The target was a DUF2383 domain-containing protein from Halomonas ilicicola: MDNPVKDKNYDMISSLYHLAQGSEMSKQYARDAEKEGDNDAVQLFNELQRNYSEFGDKIARLLKERL

The starting binder was a nanobody, numbered sequentially along its chain: QVQLVESGGGLVQAGGSLRLSCAVSGRTFGILLMGWFRQAPGKEREFVATIPSRGNITLYADSVKGRFTISRDTAKNMVFLQMNSLKIEDTALYYCAVYEEKRDSSTGEYYLYKYWGQGTQVTVSS

Predicted structure:
């Protein structure tokens, strides 16, 4: 039985997907925290959203040269 | 299986606009990344734009950045490419592509399958 060959871009594409998802989810979590009046959690999730987006952009820049 | 059907190609004058659509059907669970590639006569297929299946971290080839915009409609399983300020060098067969994550049930390993549409022709005239 032949094993499938891992795509050369799997690690970067998978990382991009998860970073993009994390950014989207962090926006939602900040809104959930706002509804609870938990300002510290709001600040945390806003920071997470920005960091997910920043790293997603870094992966995307590397992936551009590999697609 | 995943099926991709592109539409929206055609003949357009330089400076004009076109909007390409790609309908994604079949088993769409597990799609991580969607995008557009193009191939001009006598050239290798080249990357144009990608968008993750969730979120909005978009990526563009340098030759199209600022002129093309990729977007998606998750509810309708569609991906779009808005092409503005078209140039003669944008003439190509444009392919929709998706990257689906799969898991080998016997080994537990994850891998990608790439799916391609049949392409839609864009021809830019002077």
């Amino acid at each position: 039985m032949d094993n499938p060959v891992k795509d050369k871009n799997y690690d970067m594409i998978s990382s991009l997907y998860h970073l993009a998802q994390g950014s989207e989810m962090s926006k939602q979590y900040a809104r959930d925290a706002e509804k609870e009046g938990d300002n510290d959690a709001v600040q945390l999730f806003n920071e997470l959203q920005r960091n997910y987006s920043e790293f997603g952009d870094k992966i995307a820049r590397l992936l551009k040269e590999r697609l | 299986q995943v099926q991709l059907v592109e539409s929206g190609g055609g003949l357009v004058q330089a400076g004009g606009s076109l909007r390409l659509s790609c309908a994604v059907s079949g088993r769409t669970f597990g799609i991580l990344l969607m995008g557009w590639f193009r191939q001009a006569p006598g050239k290798e297929r080249e990357f144009v734009a990608t968008i993750p299946s969730r979120g909005n971290i978009t990526l563009y080839a340098d030759s199209v950045k600022g002129r093309f915009t990729i977007s998606r409609d998750t509810a309708k399983n569609m991906v779009f490419l808005q092409m503005n300020s078209l140039k003669i060098e944008d003439t190509a067969l444009y392919y929709c592509a998706v990257y689906e994550e799969k898991r080998d049930s016997s080994t537990g390993e994850y891998y990608l399958y790439k799916y391609w549409g049949q392409g839609t022709q864009v021809t830019v005239s002077s």

The site lay mainly on the target's helices. The binder's CDR1 and CDR3 loops met the target's Tyr10, Ile13, Ser14 and Tyr17, while CDR2 covered Leu16, Ala20 and the stretch from Gly56 to Lys64. The binder's framework added Phe47 against the target's Leu67 and a salt bridge from Asp62 to the target's Lys64. Every structure and binding effect described here was computed, and none was measured. Each design was built from, and compared with, the best one so far, called the template.

The first design combined Arg54 to Lys, Tyr99 to Ile and Leu112 to Phe, and was a poorer predicted binder. In the template, Arg54 lay against the target's Tyr17, Tyr99 against its Ile13, and Leu112 against its Asp7, Tyr10 and Ile13. The variant could not be placed reliably, so its new contacts were unknown. A rigid phenyl ring may have crowded position 112, but any of the replacements could have been responsible.

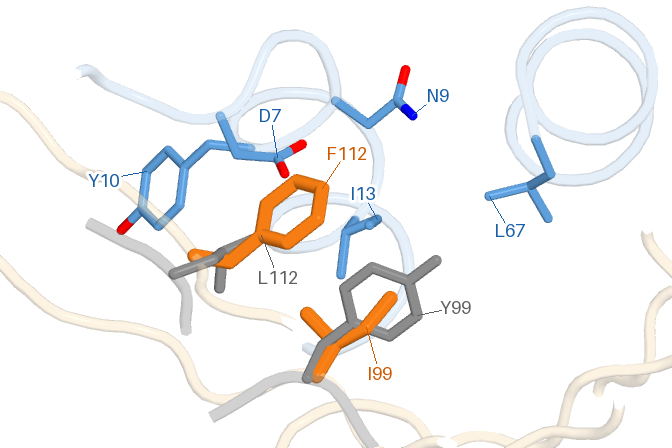
Leu112 to Phe and Tyr99 to Ile, overlaid on the earlier pose near the target's Asp7, Tyr10 and Ile13, with old side chains gray, new ones orange and target residues blue. Throughout, dashed lines are the polar contacts of just the one model drawn; the text follows the consensus of the predictions, so the two can differ.

Arg54 to Thr with Leu112 to Val improved predicted binding. Thr54 kept the contact with the target's Tyr17 and added Gln21. Val112 gave up the target's Ile13 but held Asp7 and Tyr10, and its backbone formed a hydrogen bond with that of Asp7. Elsewhere, the binder's Tyr99 reached the target's Leu67, while its Gly55 lost a hydrogen bond to the target's Glu24. Shorter side chains may have let the loops settle closer, and both were carried forward.

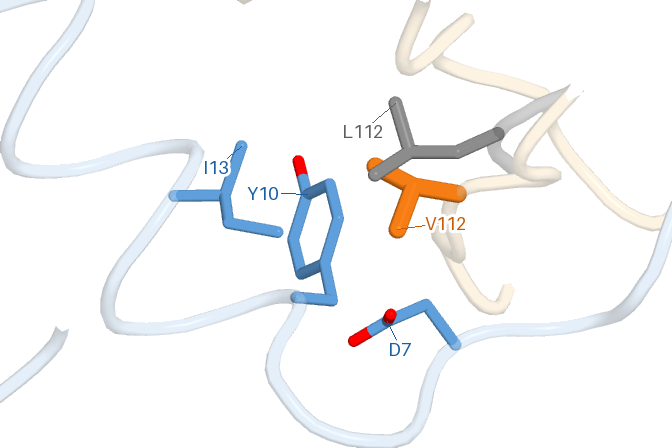
Leu112 to Val beside the target's Asp7, Tyr10 and Ile13.

With Pro52 to Gly and Tyr99 to Asn, the design ranked far worse. Pro52 in CDR2 had rested on the target's Leu16 and Ala20, and Tyr99 in CDR3 had spanned its Asp7, Ile13 and Leu67. No dependable pose emerged. Both replacements removed rings from largely nonpolar patches, and glycine probably also loosened a loop that proline had stiffened.

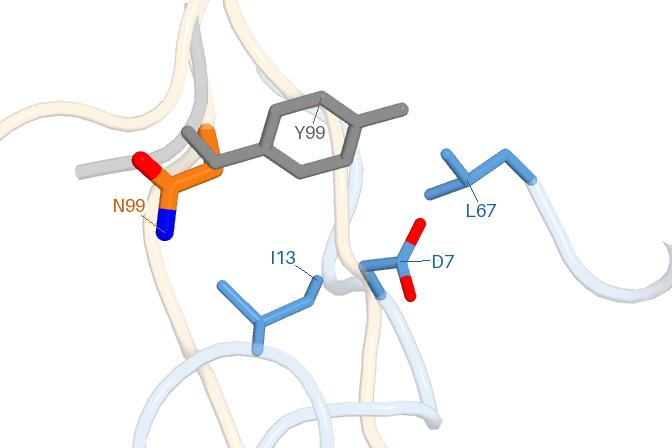
Tyr99 to Asn, overlaid on the earlier pose by the target's Asp7, Ile13 and Leu67.

Leu32 to Gly, made alone, was predicted to weaken binding greatly. This CDR1 leucine had nestled among the target's Ile13, Ser14 and Tyr17, and without it the binder's position became uncertain. Here the loss could be assigned to a single residue, most likely because glycine left no side chain to cover that part of the helix.

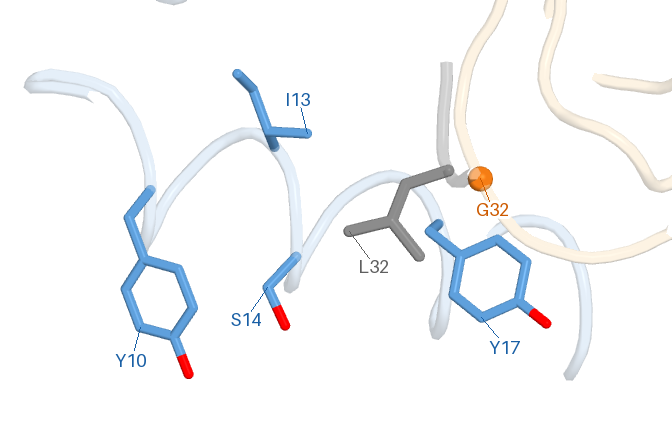
Leu32 to Gly near the target's Tyr10, Ile13, Ser14 and Tyr17.

Pairing Thr50 to Arg with Tyr113 to Trp gave a much poorer predicted binder. Thr50 in CDR2 had only grazed the target's Leu67, while Tyr113 in CDR3 lay along its Pro4, Val5 and Lys6. The modelled complex was too uncertain to read. A long, charged arginine near a leucine could have been costly, as could the larger indole ring against the target's N-terminal loop.

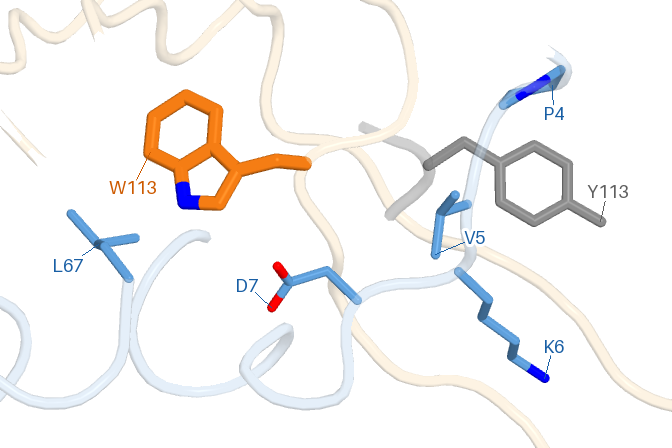
Tyr113 to Trp, overlaid on the earlier pose along the target's Pro4, Val5 and Lys6.

Ser53 to Gly, Ile57 to Leu and Tyr111 to Pro together reduced predicted binding sharply. Ser53 had brushed the target's Tyr17, Ile57 had sat against its Leu16, Ala20 and Gly56, and Tyr111 had touched its Lys6. With no trustworthy pose, the cause stayed open. Glycine adds backbone freedom and proline restricts it, so either loop might have changed shape.

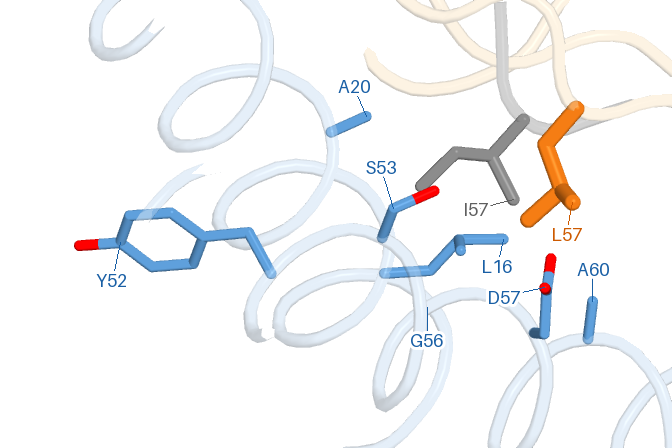
Ile57 to Leu near the target's Leu16, Ala20 and Gly56.

Tyr115 to Trp, a lone replacement at the end of CDR3, was predicted to strengthen binding. Both rings lay on the target's Pro4, but with tryptophan present, the binder's framework residues Arg45 and Trp116 also met the target's Met1. Aromatic rings stack well on proline, and the broader indole may have helped seat the target's N-terminus. This design became the template.

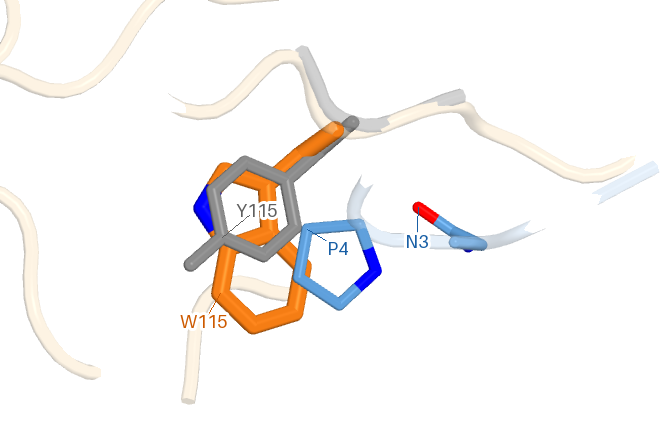
Tyr115 to Trp beside the target's Asn3 and Pro4.

A design carrying Ile57 to Met, Tyr111 to Trp and Trp115 to Ile ranked worse. Met57 kept the isoleucine's contacts and extended to the target's Leu19 and Ser53, and the binder's Asn56 gained contacts with the target's Ala20 and Glu24. Trp111 still touched the target's Lys6 and Ile115 its Pro4, but the binder's Tyr113 slipped off that proline. The wider contact in CDR2 did not translate into a gain, perhaps because aromatic packing on Pro4 mattered more.

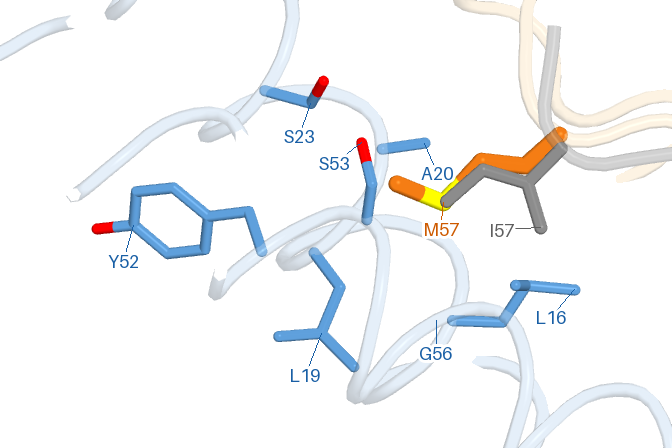
Ile57 to Met among the target's Leu16, Leu19, Ala20, Ser53 and Gly56.

Predicted binding fell steeply with Leu32 to Phe, Thr54 to Trp and Tyr113 to Phe. Leu32 and Thr54 had both touched the target's Tyr17, with Thr54 also meeting its Ala20 and Gln21, while Tyr113 lay on its Pro4 and Lys6. The variant's placement was unreliable. Two bulky rings arriving on the same helix face plausibly crowded it, although the lost hydroxyl at position 113 could not be excluded.

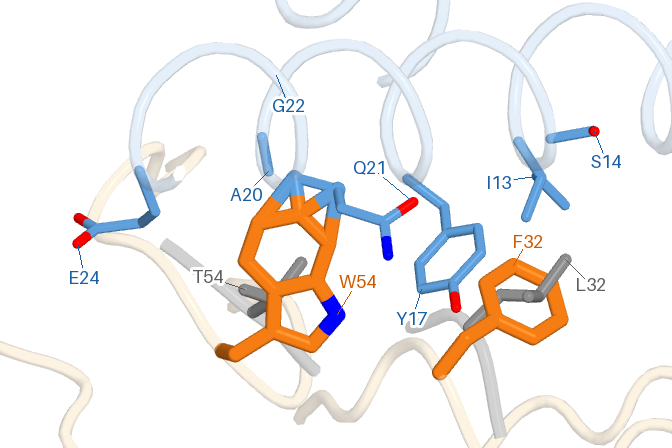
Thr54 to Trp and Leu32 to Phe along the target's Ile13, Tyr17, Ala20 and Gln21.

Met34 to Leu, Ser106 to Tyr and Trp115 to Tyr made a far poorer predicted binder. Positions 34 and 106 had no stable contact with the target before or after, and Tyr115 stayed on the target's Pro4. The binder's Leu32 lost touch with the target's Ser14. Undoing the earlier tryptophan gain probably contributed, but the contacts did not explain so large a drop.

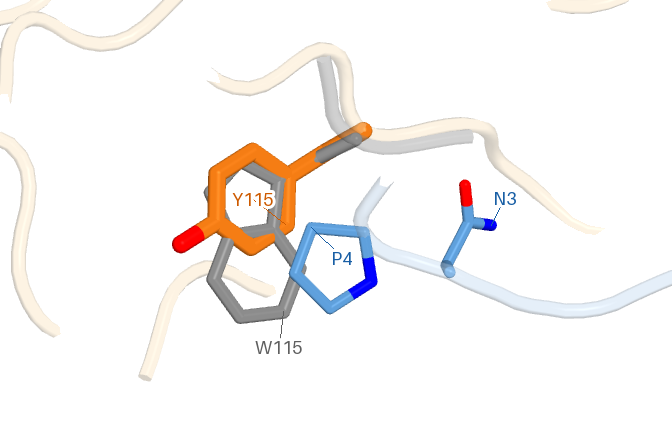
Trp115 to Tyr next to the target's Asn3 and Pro4.

Three CDR3 replacements, Tyr110 to Arg, Val112 to Leu and Trp115 to Tyr, were together predicted to weaken binding. Arg110 still lay against the target's Tyr10, though without ring-to-ring packing. Leu112 kept the backbone hydrogen bond to the target's Asp7 but traded packing on that residue for Ile13, and Tyr115 remained on the target's Pro4. The contacts changed little, although two of the replacements reversed parts of earlier improvements.

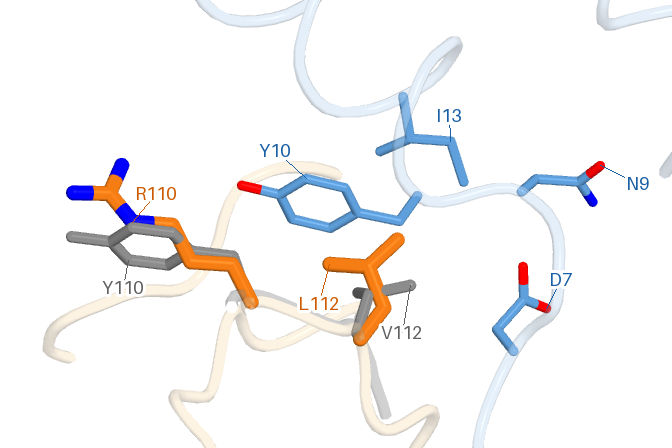
Val112 to Leu and Tyr110 to Arg around the target's Asp7, Tyr10 and Ile13.

Phe29 to Gly with Thr50 to Ala ranked better. Position 29 in CDR1 made no lasting target contact in either form, and Ala50 gave up the threonine's faint contact with the target's Leu67. The binder's Leu59 gained the target's Leu16 and its Trp116 gained the target's Asn3, although its Asp62 came near the target's like-charged Glu65. The benefit seemed indirect, possibly a small adjustment in how the binder sat. Both replacements joined the template.

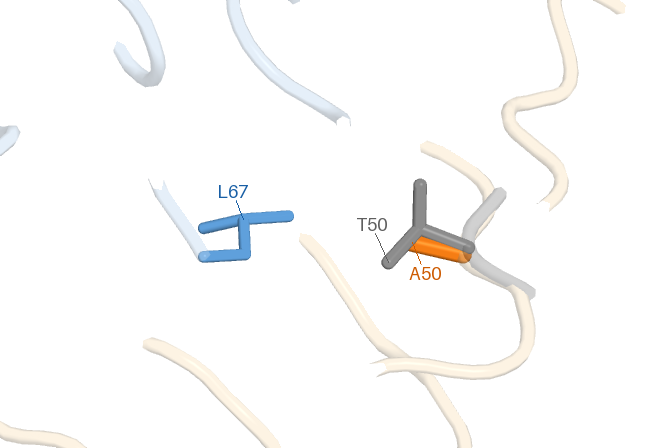
Thr50 to Ala near the target's Leu67.

Tyr99 to Phe together with Val112 to Leu reduced predicted binding. Phe99 kept the target's Ile13 but lost Asp7 and Leu67. Leu112 reached the target's Ile13 and lost the backbone hydrogen bond to Asp7. The binder's Tyr113 also left the target's Lys6, its Lys114 lost a backbone hydrogen bond to the target's Val5, and its Trp115 left the target's Pro4. The missing hydroxyl, the longer leucine or both appeared to loosen the pairing of CDR3 with the target's N-terminal loop.

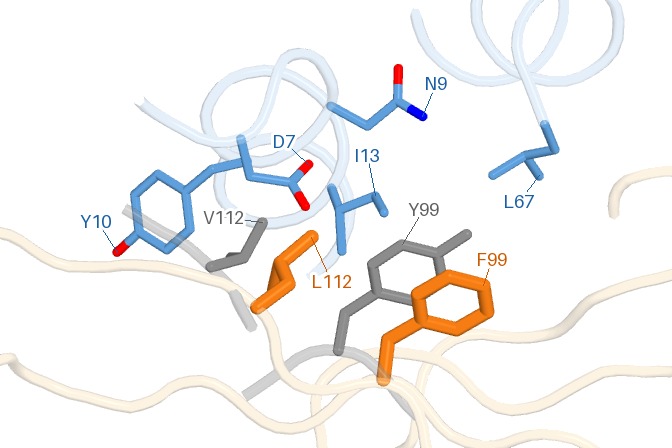
Val112 to Leu and Tyr99 to Phe by the target's Asp7, Tyr10, Ile13 and Leu67.

Gly30 to Asn, Met34 to Leu and Tyr113 to Asp produced a better predicted binder. Asn30 in CDR1 formed a hydrogen bond to the target's Tyr17, where glycine had made no steady contact. Leu34 stayed out of the interface, and Asp113 kept the target's Pro4 while losing Lys6. The binder also gained hydrogen bonds from Thr54 to the backbone of the target's Tyr17 and from Asn56 to its Glu24, and Leu32 reached the target's Tyr10. These polar links offered a plausible explanation, though no replacement was tested alone. All three were kept.

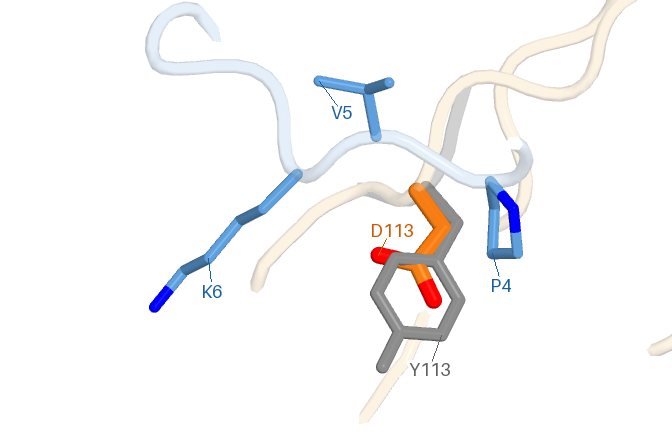
Tyr113 to Asp beside the target's Pro4, Val5 and Lys6.

The combination of Leu32 to Ile, Thr54 to Tyr and Asp113 to Tyr ranked worse. Ile32 held the target's Ile13 and Tyr17 but lost Tyr10 and Ser14. Tyr54 lay on the target's Gln21 and Glu24 and no longer touched Tyr17, which lost its hydrogen bonds with both position 54 and the binder's Asn30. Tyr113 added the target's Val5 and Lys6 to its Pro4 contact, apparently too little to offset the losses along the helix.

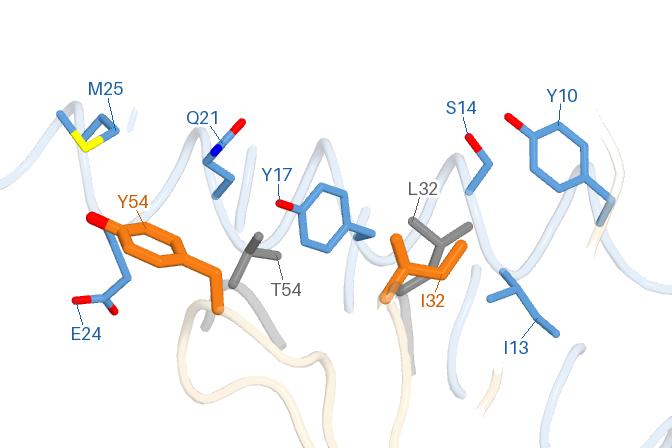
Thr54 to Tyr and Leu32 to Ile near the target's Ile13, Tyr17, Gln21 and Glu24.

Leu33 to Asp with Tyr99 to Phe was predicted to weaken binding severely. Both original residues had covered the target's Ile13, with Tyr99 also reaching its Asp7 and Leu67. The variant found no convincing pose. Burying a carboxylate against isoleucine would be costly, but Phe99 had already appeared in a poorer design and may have shared the blame.

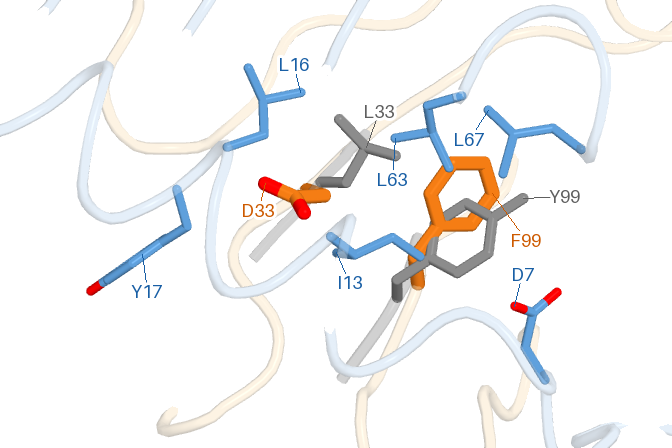
Tyr99 to Phe and Leu33 to Asp, overlaid on the earlier pose around the target's Asp7, Ile13 and Leu67.

The best design overall carried Phe29 to Gly, Gly30 to Asn, Met34 to Leu, Thr50 to Ala, Arg54 to Thr, Leu112 to Val, Tyr113 to Asp and Tyr115 to Trp. It ranked far better than the start, and its interface was predicted with confidence: QVQLVESGGGLVQAGGSLRLSCAVSGRTGNILLLGWFRQAPGKEREFVAAIPSTGNITLYADSVKGRFTISRDTAKNMVFLQMNSLKIEDTALYYCAVYEEKRDSSTGEYYVDKWWGQGTQVTVSS

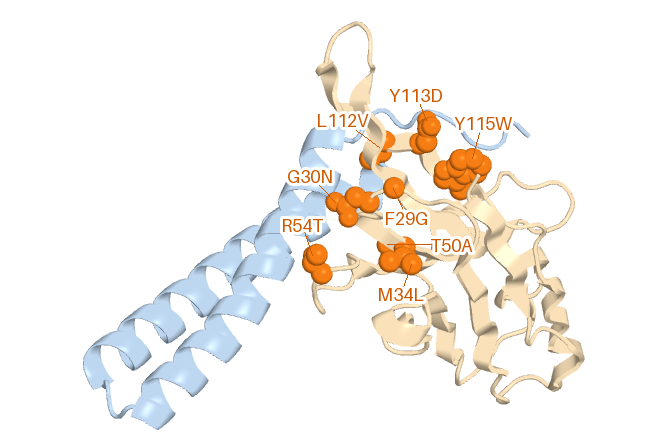
The whole final complex, with the target pale blue, the binder pale orange and side chains that differ from the start as orange spheres.

The predictions favored a nonpolar core on the target's helices, with the binder's Leu32, Leu33 and Tyr99 around the target's Ile13, and its Pro52 and Ile57 over the target's Leu16 and Ala20. The binder's Phe47 and Leu59 covered the target's C-terminal end, though neither was varied. At the rim, the favored side chains were small and polar, with Asn30 and Thr54 hydrogen bonding to the target's Tyr17. Along the target's N-terminal loop, the predictions preferred a compact Val112, backbone hydrogen bonds to the target's Val5 and Asp7, and a broad Trp115 on the target's Pro4.

The clearest thing to avoid was stripping the side chain from Leu32. Designs also fared worse with bulky rings at positions 32 or 54, a larger residue than valine at 112, a charge at 33 or 50, or the loss of Tyr99, although each of these was seen only alongside other replacements.